# Changing a nanobody against a Fusobacterium single-stranded DNA-binding protein

The target is a single-stranded DNA-binding protein from uncultured Fusobacterium sp.: MNKTIFTGRLVKDVEFKDGEKKYARFTIAVNEKVGDKTNVYYANHIAFGPLAELVSKYLKKGSKVLVEGKFTQNQDKDKRDQISFVAEKVEFLDPKDKTQENGEFPF

The starting nanobody, numbered sequentially along its chain, is the first parent: QVQLVESGGGLVQAGGSLRLSCAASGITFSKNNMGWYRQAPGKERELVAGISSESLMTYYADSVKGRFTISRDNAKNTVYLQMNSLKPEDTAVYYCAAIPLSDRRVRYWGQGTQVTVSS

Co-folded model of the target and the binder:
Amino acid sequence: MNKTIFTGRLVKDVEFKDGEKKYARFTIAVNEKVGDKTNVYYANHIAFGPLAELVSKYLKKGSKVLVEGKFTQNQDKDKRDQISFVAEKVEFLDPKDKTQENGEFPF
Amino acid sequence: QVQLVESGGGLVQAGGSLRLSCAASGITFSKNNMGWYRQAPGKERELVAGISSESLMTYYADSVKGRFTISRDNAKNTVYLQMNSLKPEDTAVYYCAAIPLSDRRVRYWGQGTQVTVSS
């Protein structure tokens, strides 16, 4: 089993590439309370195909999401491990008052 | 002519479960995002859950997170709402909605199905 589930907010707008294979890159800030302190972890995600289009269209800096995905790891040219997550599904977590104010469906 | 027909509503005890279905006809189902809305007496209609045409993006209202699951079967032109751990506050008429891609507004509504949760 290789499954990850994170909630967090996008730290910047989605980077989308529309080439031979469509992909998108985005990073969410994951907050974890430990006692009285809050730790922040940055989870780098890549999405492919239809999901890449969806996230690039509907997510922006500050969007709150739950991302289901899987753990991946590659070495860069300096043989350092680079951790990333492949996004598989996204749940929109923004407050419903934002969607009701515009009268629009979230996506 | 477009039709969205809900089924699976009824009376259930608190803590129980129901599964709503919405069969769509007269639309290209795979080119529509789908949603479930509800309206309780004296309240405005609210979005409960939404699902993208390819089931890759979802939305849930805060009041139903962890209890309700939206899904769809494009081969059957059907969207579902699995409702678990039902509360009296979930009592409402539930409406199926179809949102054409890139429109972000409901184009078609079902007639609704009553869900009543007794304490």

All structures and binding outcomes described here come from computation, not from measurement.

1. Arg104Met is predicted to destabilize the complex. In the parent, this CDR3 arginine lies against target Tyr58 and hydrogen-bonds through its side chain to the backbone of Phe105 and Pro106 in the target's tail. Methionine cannot make those bonds. It adds contact with target Phe107, and binder Val106 reaches target Gly103, but these gains apparently do not make up for the arginine. The parent stays.

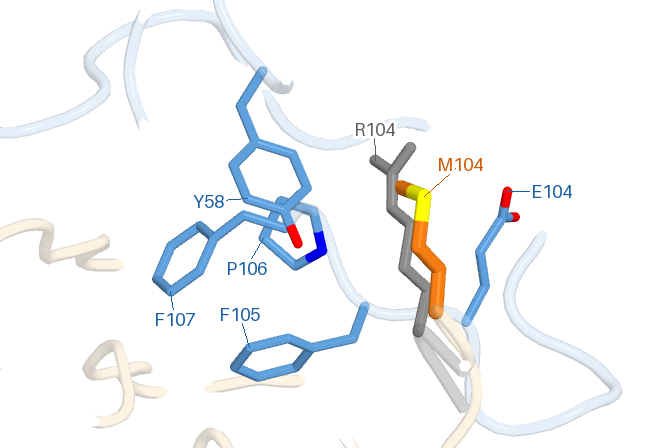
Arg104Met near target Tyr58, Phe105, Pro106 and Phe107, with the old side chain gray, the new one orange and target residues blue. The close-ups each come from a single predicted structure, whose polar contacts are dashed; some don't hold up in repeat predictions, and the text doesn't count them.

2. For Tyr59Phe, in CDR2, the predicted effect is neutral. Either ring rests against target Phe92 and Pro106, which suggests that the tyrosine hydroxyl contributes little in this pose. The parent keeps its tyrosine.

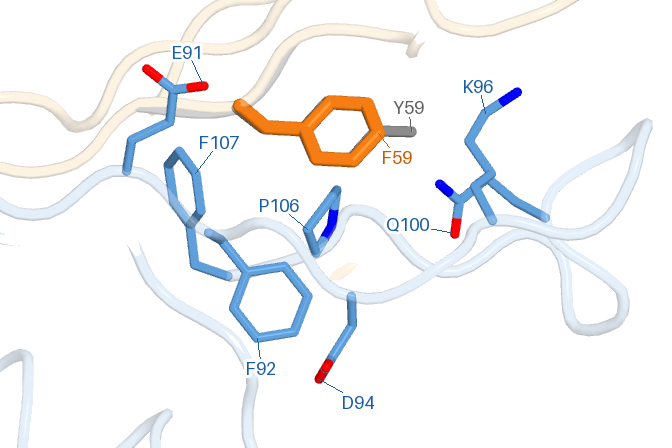
Tyr59Phe with nearby target residues, including Phe92, Lys96, Pro106 and Phe107.

3. The Thr58Ile mutant is expected to bind about as well as the parent. This CDR2 residue pairs with a target strand through main-chain hydrogen bonds to Val90 and Phe92, and isoleucine preserves them. It also touches target Lys89 and Glu91, while binder Lys65 gains a hydrogen bond to the backbone of target Leu93. The extra contacts bring no evident benefit, and the change is dropped.

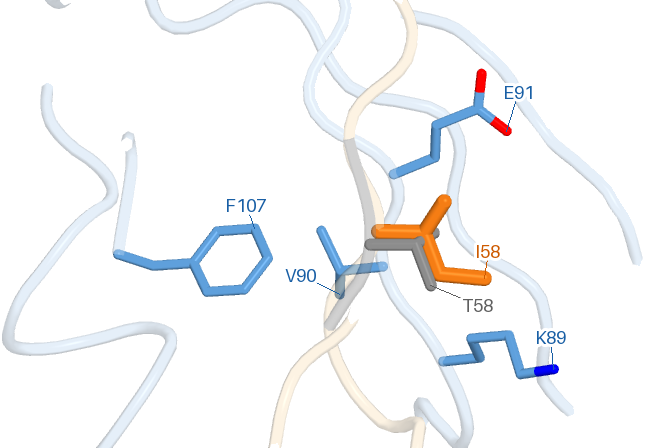
Thr58Ile beside target Lys89, Val90, Glu91 and Phe107.

4. Met57Ile is expected to give a weaker binder. The flexible CDR2 methionine reaches into a hydrophobic patch formed by target Leu54, Val55, Tyr58, Val90 and Phe107. Isoleucine keeps target Leu54 and Phe107 and adds Phe92, but loses the others. The shorter, branched side chain probably fills this patch less well in the current parent, so methionine remains.

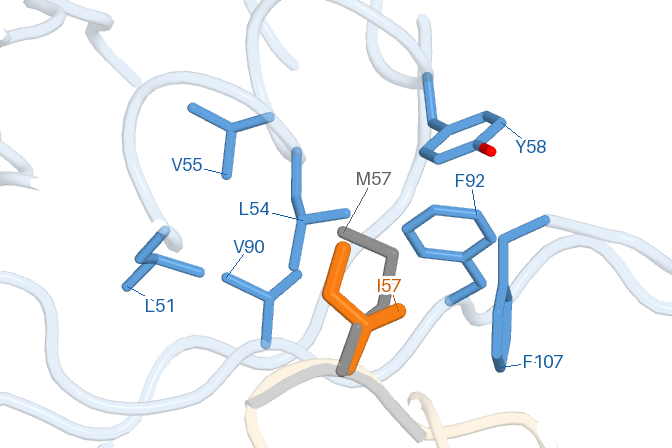
Met57Ile among target Leu54, Val55, Tyr58, Val90, Phe92 and Phe107.

5. The predicted effect of Glu54Leu is strongly negative. The parent's CDR2 glutamate lies against Pro50 of a target helix, whereas the mutant cannot be placed reliably on the target. A hydrophobic side chain might seem a natural partner for proline, but without a dependable structure the contacts cannot explain the result. The change is discarded.

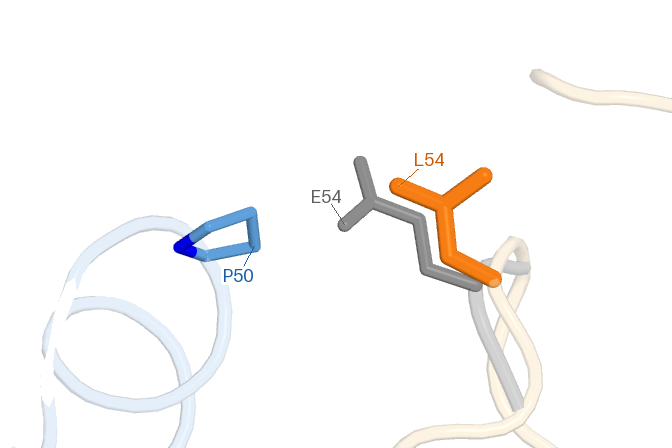
Glu54Leu near target Pro50, with the mutant laid onto the parent's pose.

6. Leu56Asp is predicted to destabilize the complex. In CDR2, the leucine nestles against target Pro50, Leu51 and Leu54, while its main chain bonds to that of target Val90. The mutant's binding position is uncertain, so its contacts are unknown. A likely cost is putting a charged group, which prefers water, against a nonpolar surface. Leucine is retained.

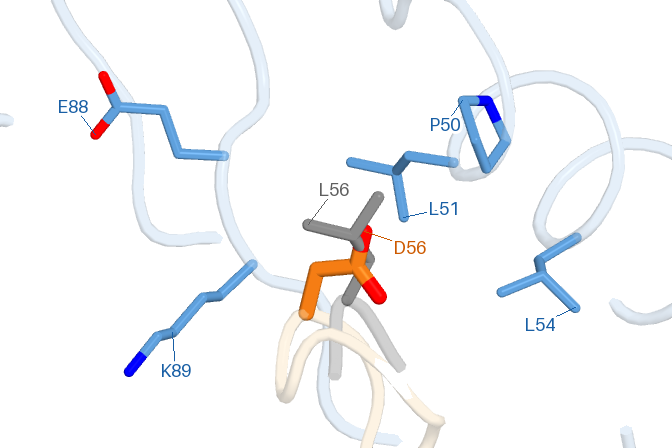
Leu56Asp with target Pro50, Leu51, Leu54, Glu88 and Lys89.

7. With Ser52Asp, the nanobody is expected to be a stronger binder. Serine at this CDR2 position touches only target Phe107, and the larger aspartate also reaches target Leu54. The added reach may help, although no salt bridge or hydrogen bond to the target appears that would explain a preference for a carboxylate. This mutant becomes the parent.

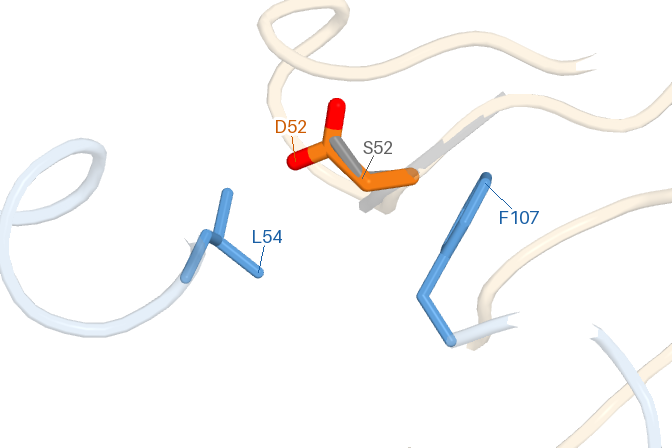
Ser52Asp beside target Leu54 and Phe107.

8. Glu54Tyr is predicted to leave the stability of the complex about the same. Tyrosine takes over the glutamate's contact with target Pro50, so the position does not seem to require a negative charge, despite the result with leucine. Elsewhere, binder Arg104 loses its side-chain hydrogen bonds to the backbone of target Phe105 and Pro106. Their loss alone may therefore not explain the first mutant. The parent is unchanged.

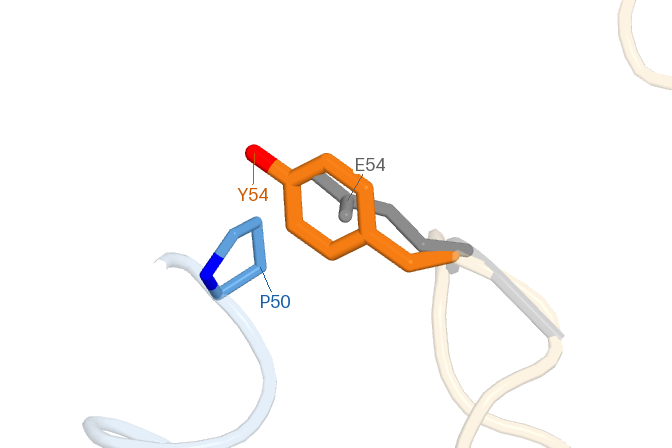
Glu54Tyr next to target Pro50.

9. Ser55Gly has a neutral predicted effect. This CDR2 position only grazes target Lys89, with or without a side chain. In CDR3, Arg104 again gives up its side-chain bonds to the target's tail, and Arg105 loses one to the backbone of target Asn102. These polar contacts appear to come and go at little net cost. Serine stays.

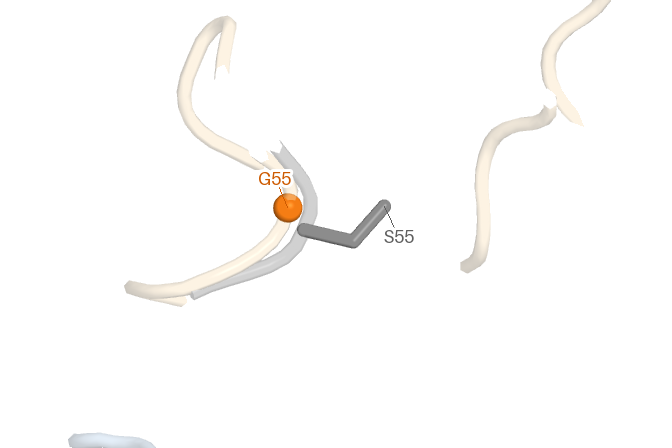
Ser55Gly, with no target residue close enough to be drawn.

10. The Leu56Gln mutant is expected to be a much weaker binder. Glutamine keeps the main-chain bond to target Val90, still touches target Leu51 and even hydrogen-bonds to its backbone, but it loses target Pro50 and Leu54. Together with the aspartate result, this suggests that the helix surface needs nonpolar cover, for which a new hydrogen bond is a poor substitute. The change is not kept.

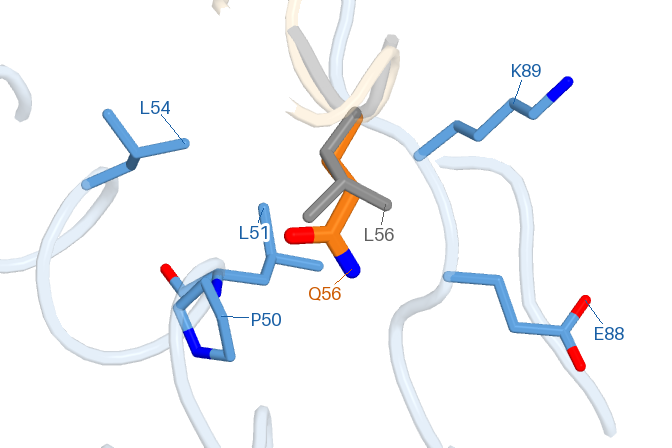
Leu56Gln with target Pro50, Leu51, Leu54, Glu88 and Lys89.

11. Met57Ile, now in the parent carrying Asp52, is predicted to neither stabilize nor destabilize the complex. As before, isoleucine trades target Val55, Tyr58 and Val90 for Phe92, and this time binder Asp52 also loses contact with target Leu54. The contacts do not show why the same trade is now tolerated, but its cost seems to depend on the surrounding sequence. Methionine is carried forward.

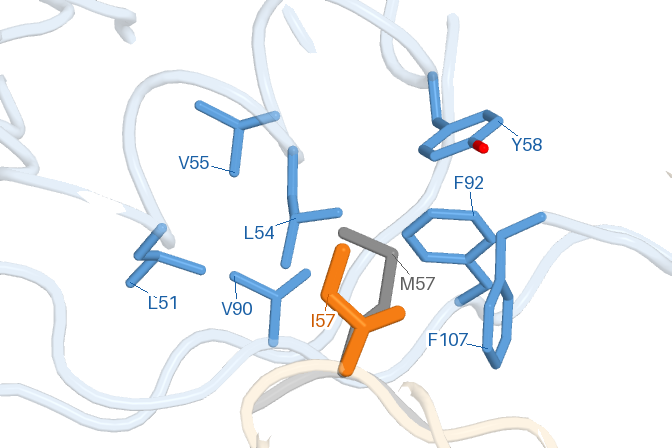
Met57Ile surrounded by target Leu54, Val55, Tyr58, Val90, Phe92 and Phe107.

12. Arg105Leu is expected to bind much like the parent. The CDR3 arginine donates a hydrogen bond to the backbone of target Asn102, whereas leucine merely brushes target Glu104. As with Ser55Gly, this bond looks dispensable, perhaps because water can satisfy the same groups. The parent keeps arginine.

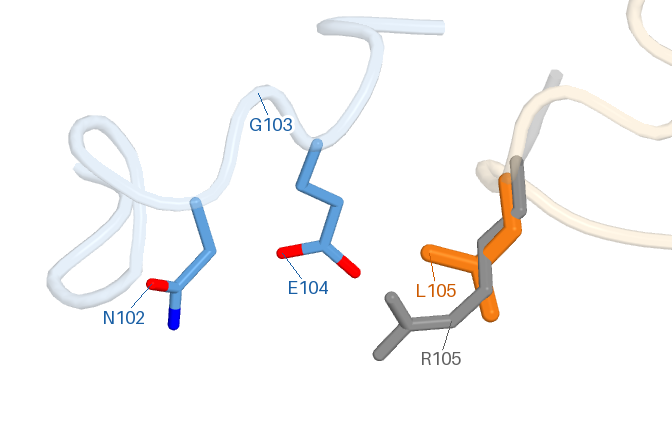
Arg105Leu near target Asn102, Gly103 and Glu104.

13. Val106Thr is predicted to stabilize the complex. Neither residue at this CDR3 position makes lasting contact with the target, and threonine simply replaces a methyl group with a hydroxyl. The differences appear elsewhere: framework Leu47 loses target Pro106, while binder Arg104 loses its hydrogen bonds to target Phe105 and ends up near the like charge of target Lys57. These shifts do not explain the gain, which may arise indirectly through the shape of the loop. The mutant becomes the parent, carrying Ser52Asp/Val106Thr.

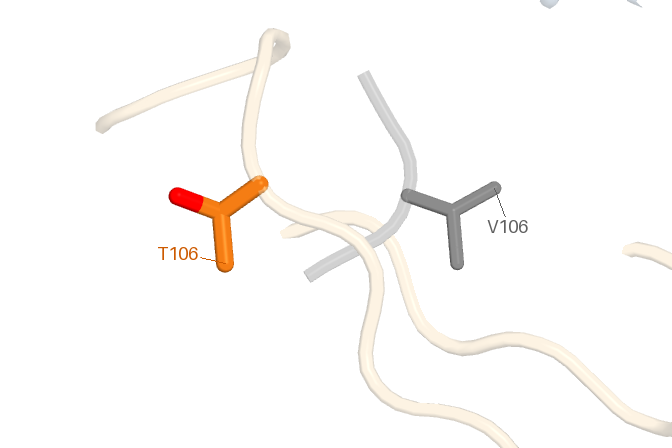
Val106Thr, with the previous binder laid onto the new pose and no target residue close enough to be drawn.

14. For Arg104Met in this parent, the predicted effect is positive. The arginine now touches and hydrogen-bonds to target Tyr58, but sits close to the positive charge of target Lys57. Methionine rests on target Pro106 instead, and binder Met57 regains contact with target Tyr58. Relief of charge repulsion is a plausible reason, and it fits the opposite result in the first mutant, where there was no such repulsion to relieve. The change is kept, giving Ser52Asp/Arg104Met/Val106Thr.

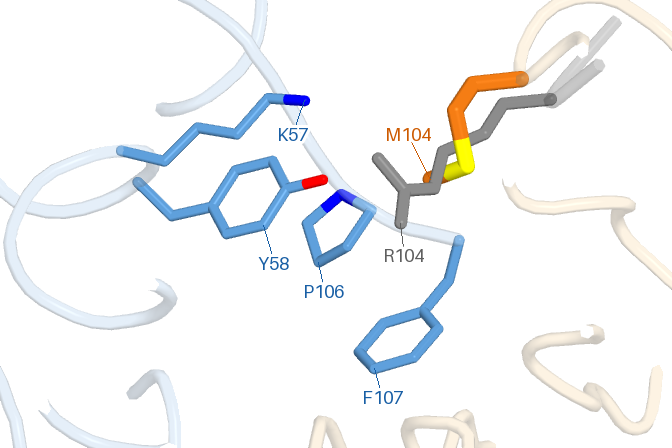
Arg104Met with target Lys57, Tyr58, Pro106 and Phe107.

15. Gly50Ala is predicted to destabilize the complex severely. The CDR2 glycine hardly meets target Phe107, while alanine presses on target Phe105, Pro106 and Phe107, and the pose shifts. Binder Asn33, Met57 and Tyr59 gain contacts with this tail, but Asn33 loses its hydrogen bond to the backbone of target Pro106, and binder Leu47 loses target Lys96 and Phe107. Glycine probably leaves room that the tail needs, so even one methyl group is disruptive. The parent stands.

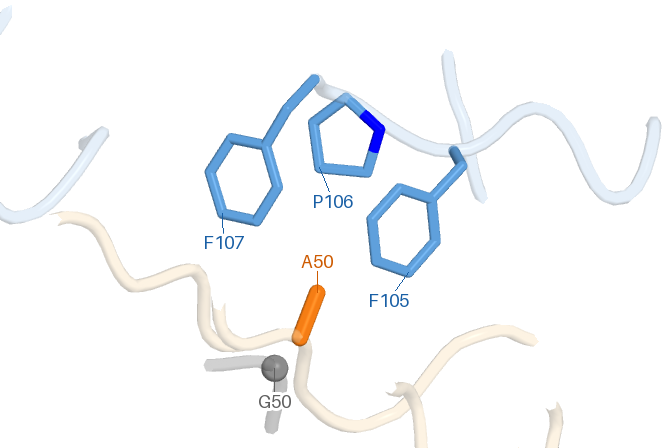
Gly50Ala beside target Phe105, Pro106 and Phe107.

16. The predicted effect of Thr58Ser is negligible. Serine preserves the main-chain hydrogen bonds to target Val90 and Phe92, just as isoleucine does. This supports the view that the position works mainly through its backbone. Threonine is retained.

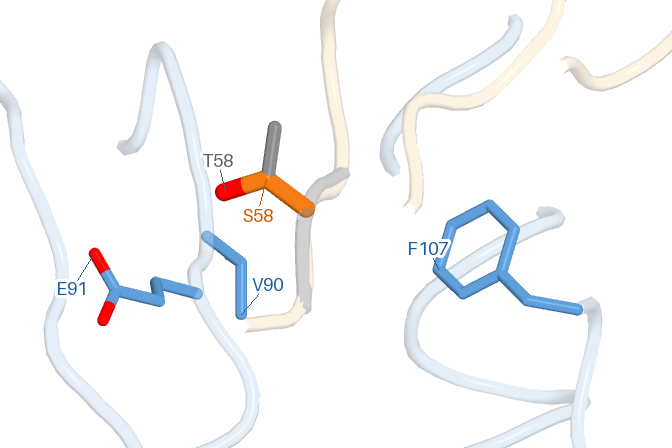
Thr58Ser near target Val90, Glu91 and Phe107.

17. Asp52Ser, which restores the starting residue, is expected to make a weaker binder. In the current pose, both side chains make only glancing contact with target Leu54 and Phe107, so direct packing does not account for the difference. Aspartate is favored over serine in both settings, possibly because it helps shape CDR2, and it stays.

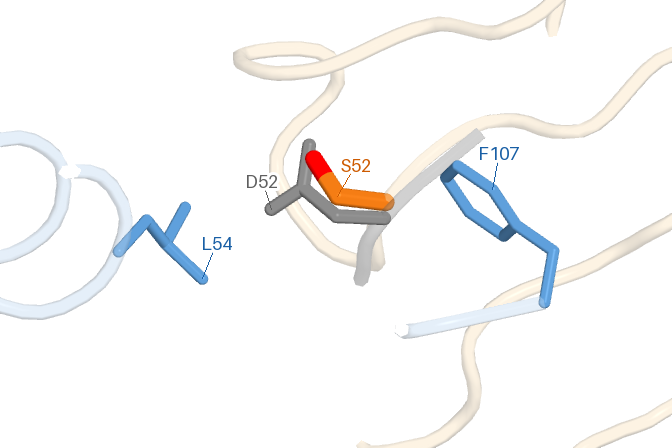
Asp52Ser beside target Leu54 and Phe107.

The best design overall is Ser52Asp/Arg104Met/Val106Thr, which has a confidently modelled interface and is expected to be a much stronger binder than the starting nanobody.

Its sequence is: QVQLVESGGGLVQAGGSLRLSCAASGITFSKNNMGWYRQAPGKERELVAGIDSESLMTYYADSVKGRFTISRDNAKNTVYLQMNSLKPEDTAVYYCAAIPLSDMRTRYWGQGTQVTVSS

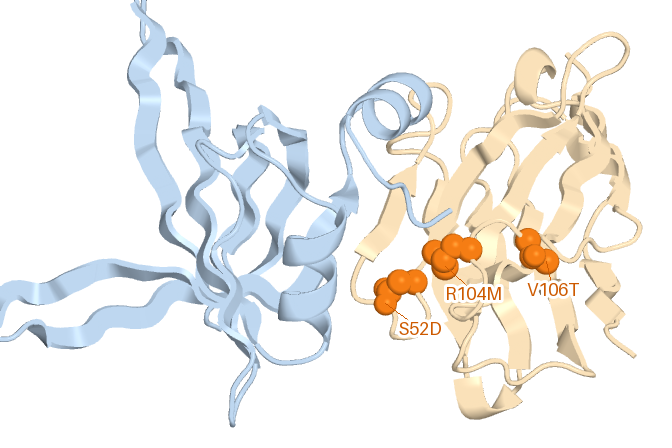
The whole final complex, with the target pale blue, the binder pale orange and the side chains that differ from the start as orange spheres.

Against this target, the predictions favor a binder whose CDR2 combines hydrophobic packing with backbone pairing. Binder Leu56 covers target Pro50, Leu51 and Leu54, and binder Met57 reaches target Leu54, Val55, Tyr58, Val90 and Phe92, with isoleucine at best its equal. The main chain of binder residues 56 and 58 pairs with the target strand at Val90 and Phe92, and position 58 accepts threonine, serine or isoleucine.

The target's Phe105, Pro106 and Phe107 tail is held by binder Asn33, Leu47, Tyr59, Met104 and Arg107. Here the models favor glycine at binder position 50 and, once Asp52 and Thr106 are present, uncharged methionine at 104. Either aromatic ring tried at binder position 59 serves in the starting pose. Binder Asp52 and Thr106 are favored even though they make little or no direct contact in the final complex.

The predictions argue against a polar or charged side chain at binder position 56, added bulk at 50, leucine at 54 (where glutamate and tyrosine are both tolerated), and a positive charge near target Lys57. They do not reward extra contacts as such, and they show that a change disfavored in one parent can be favored in another.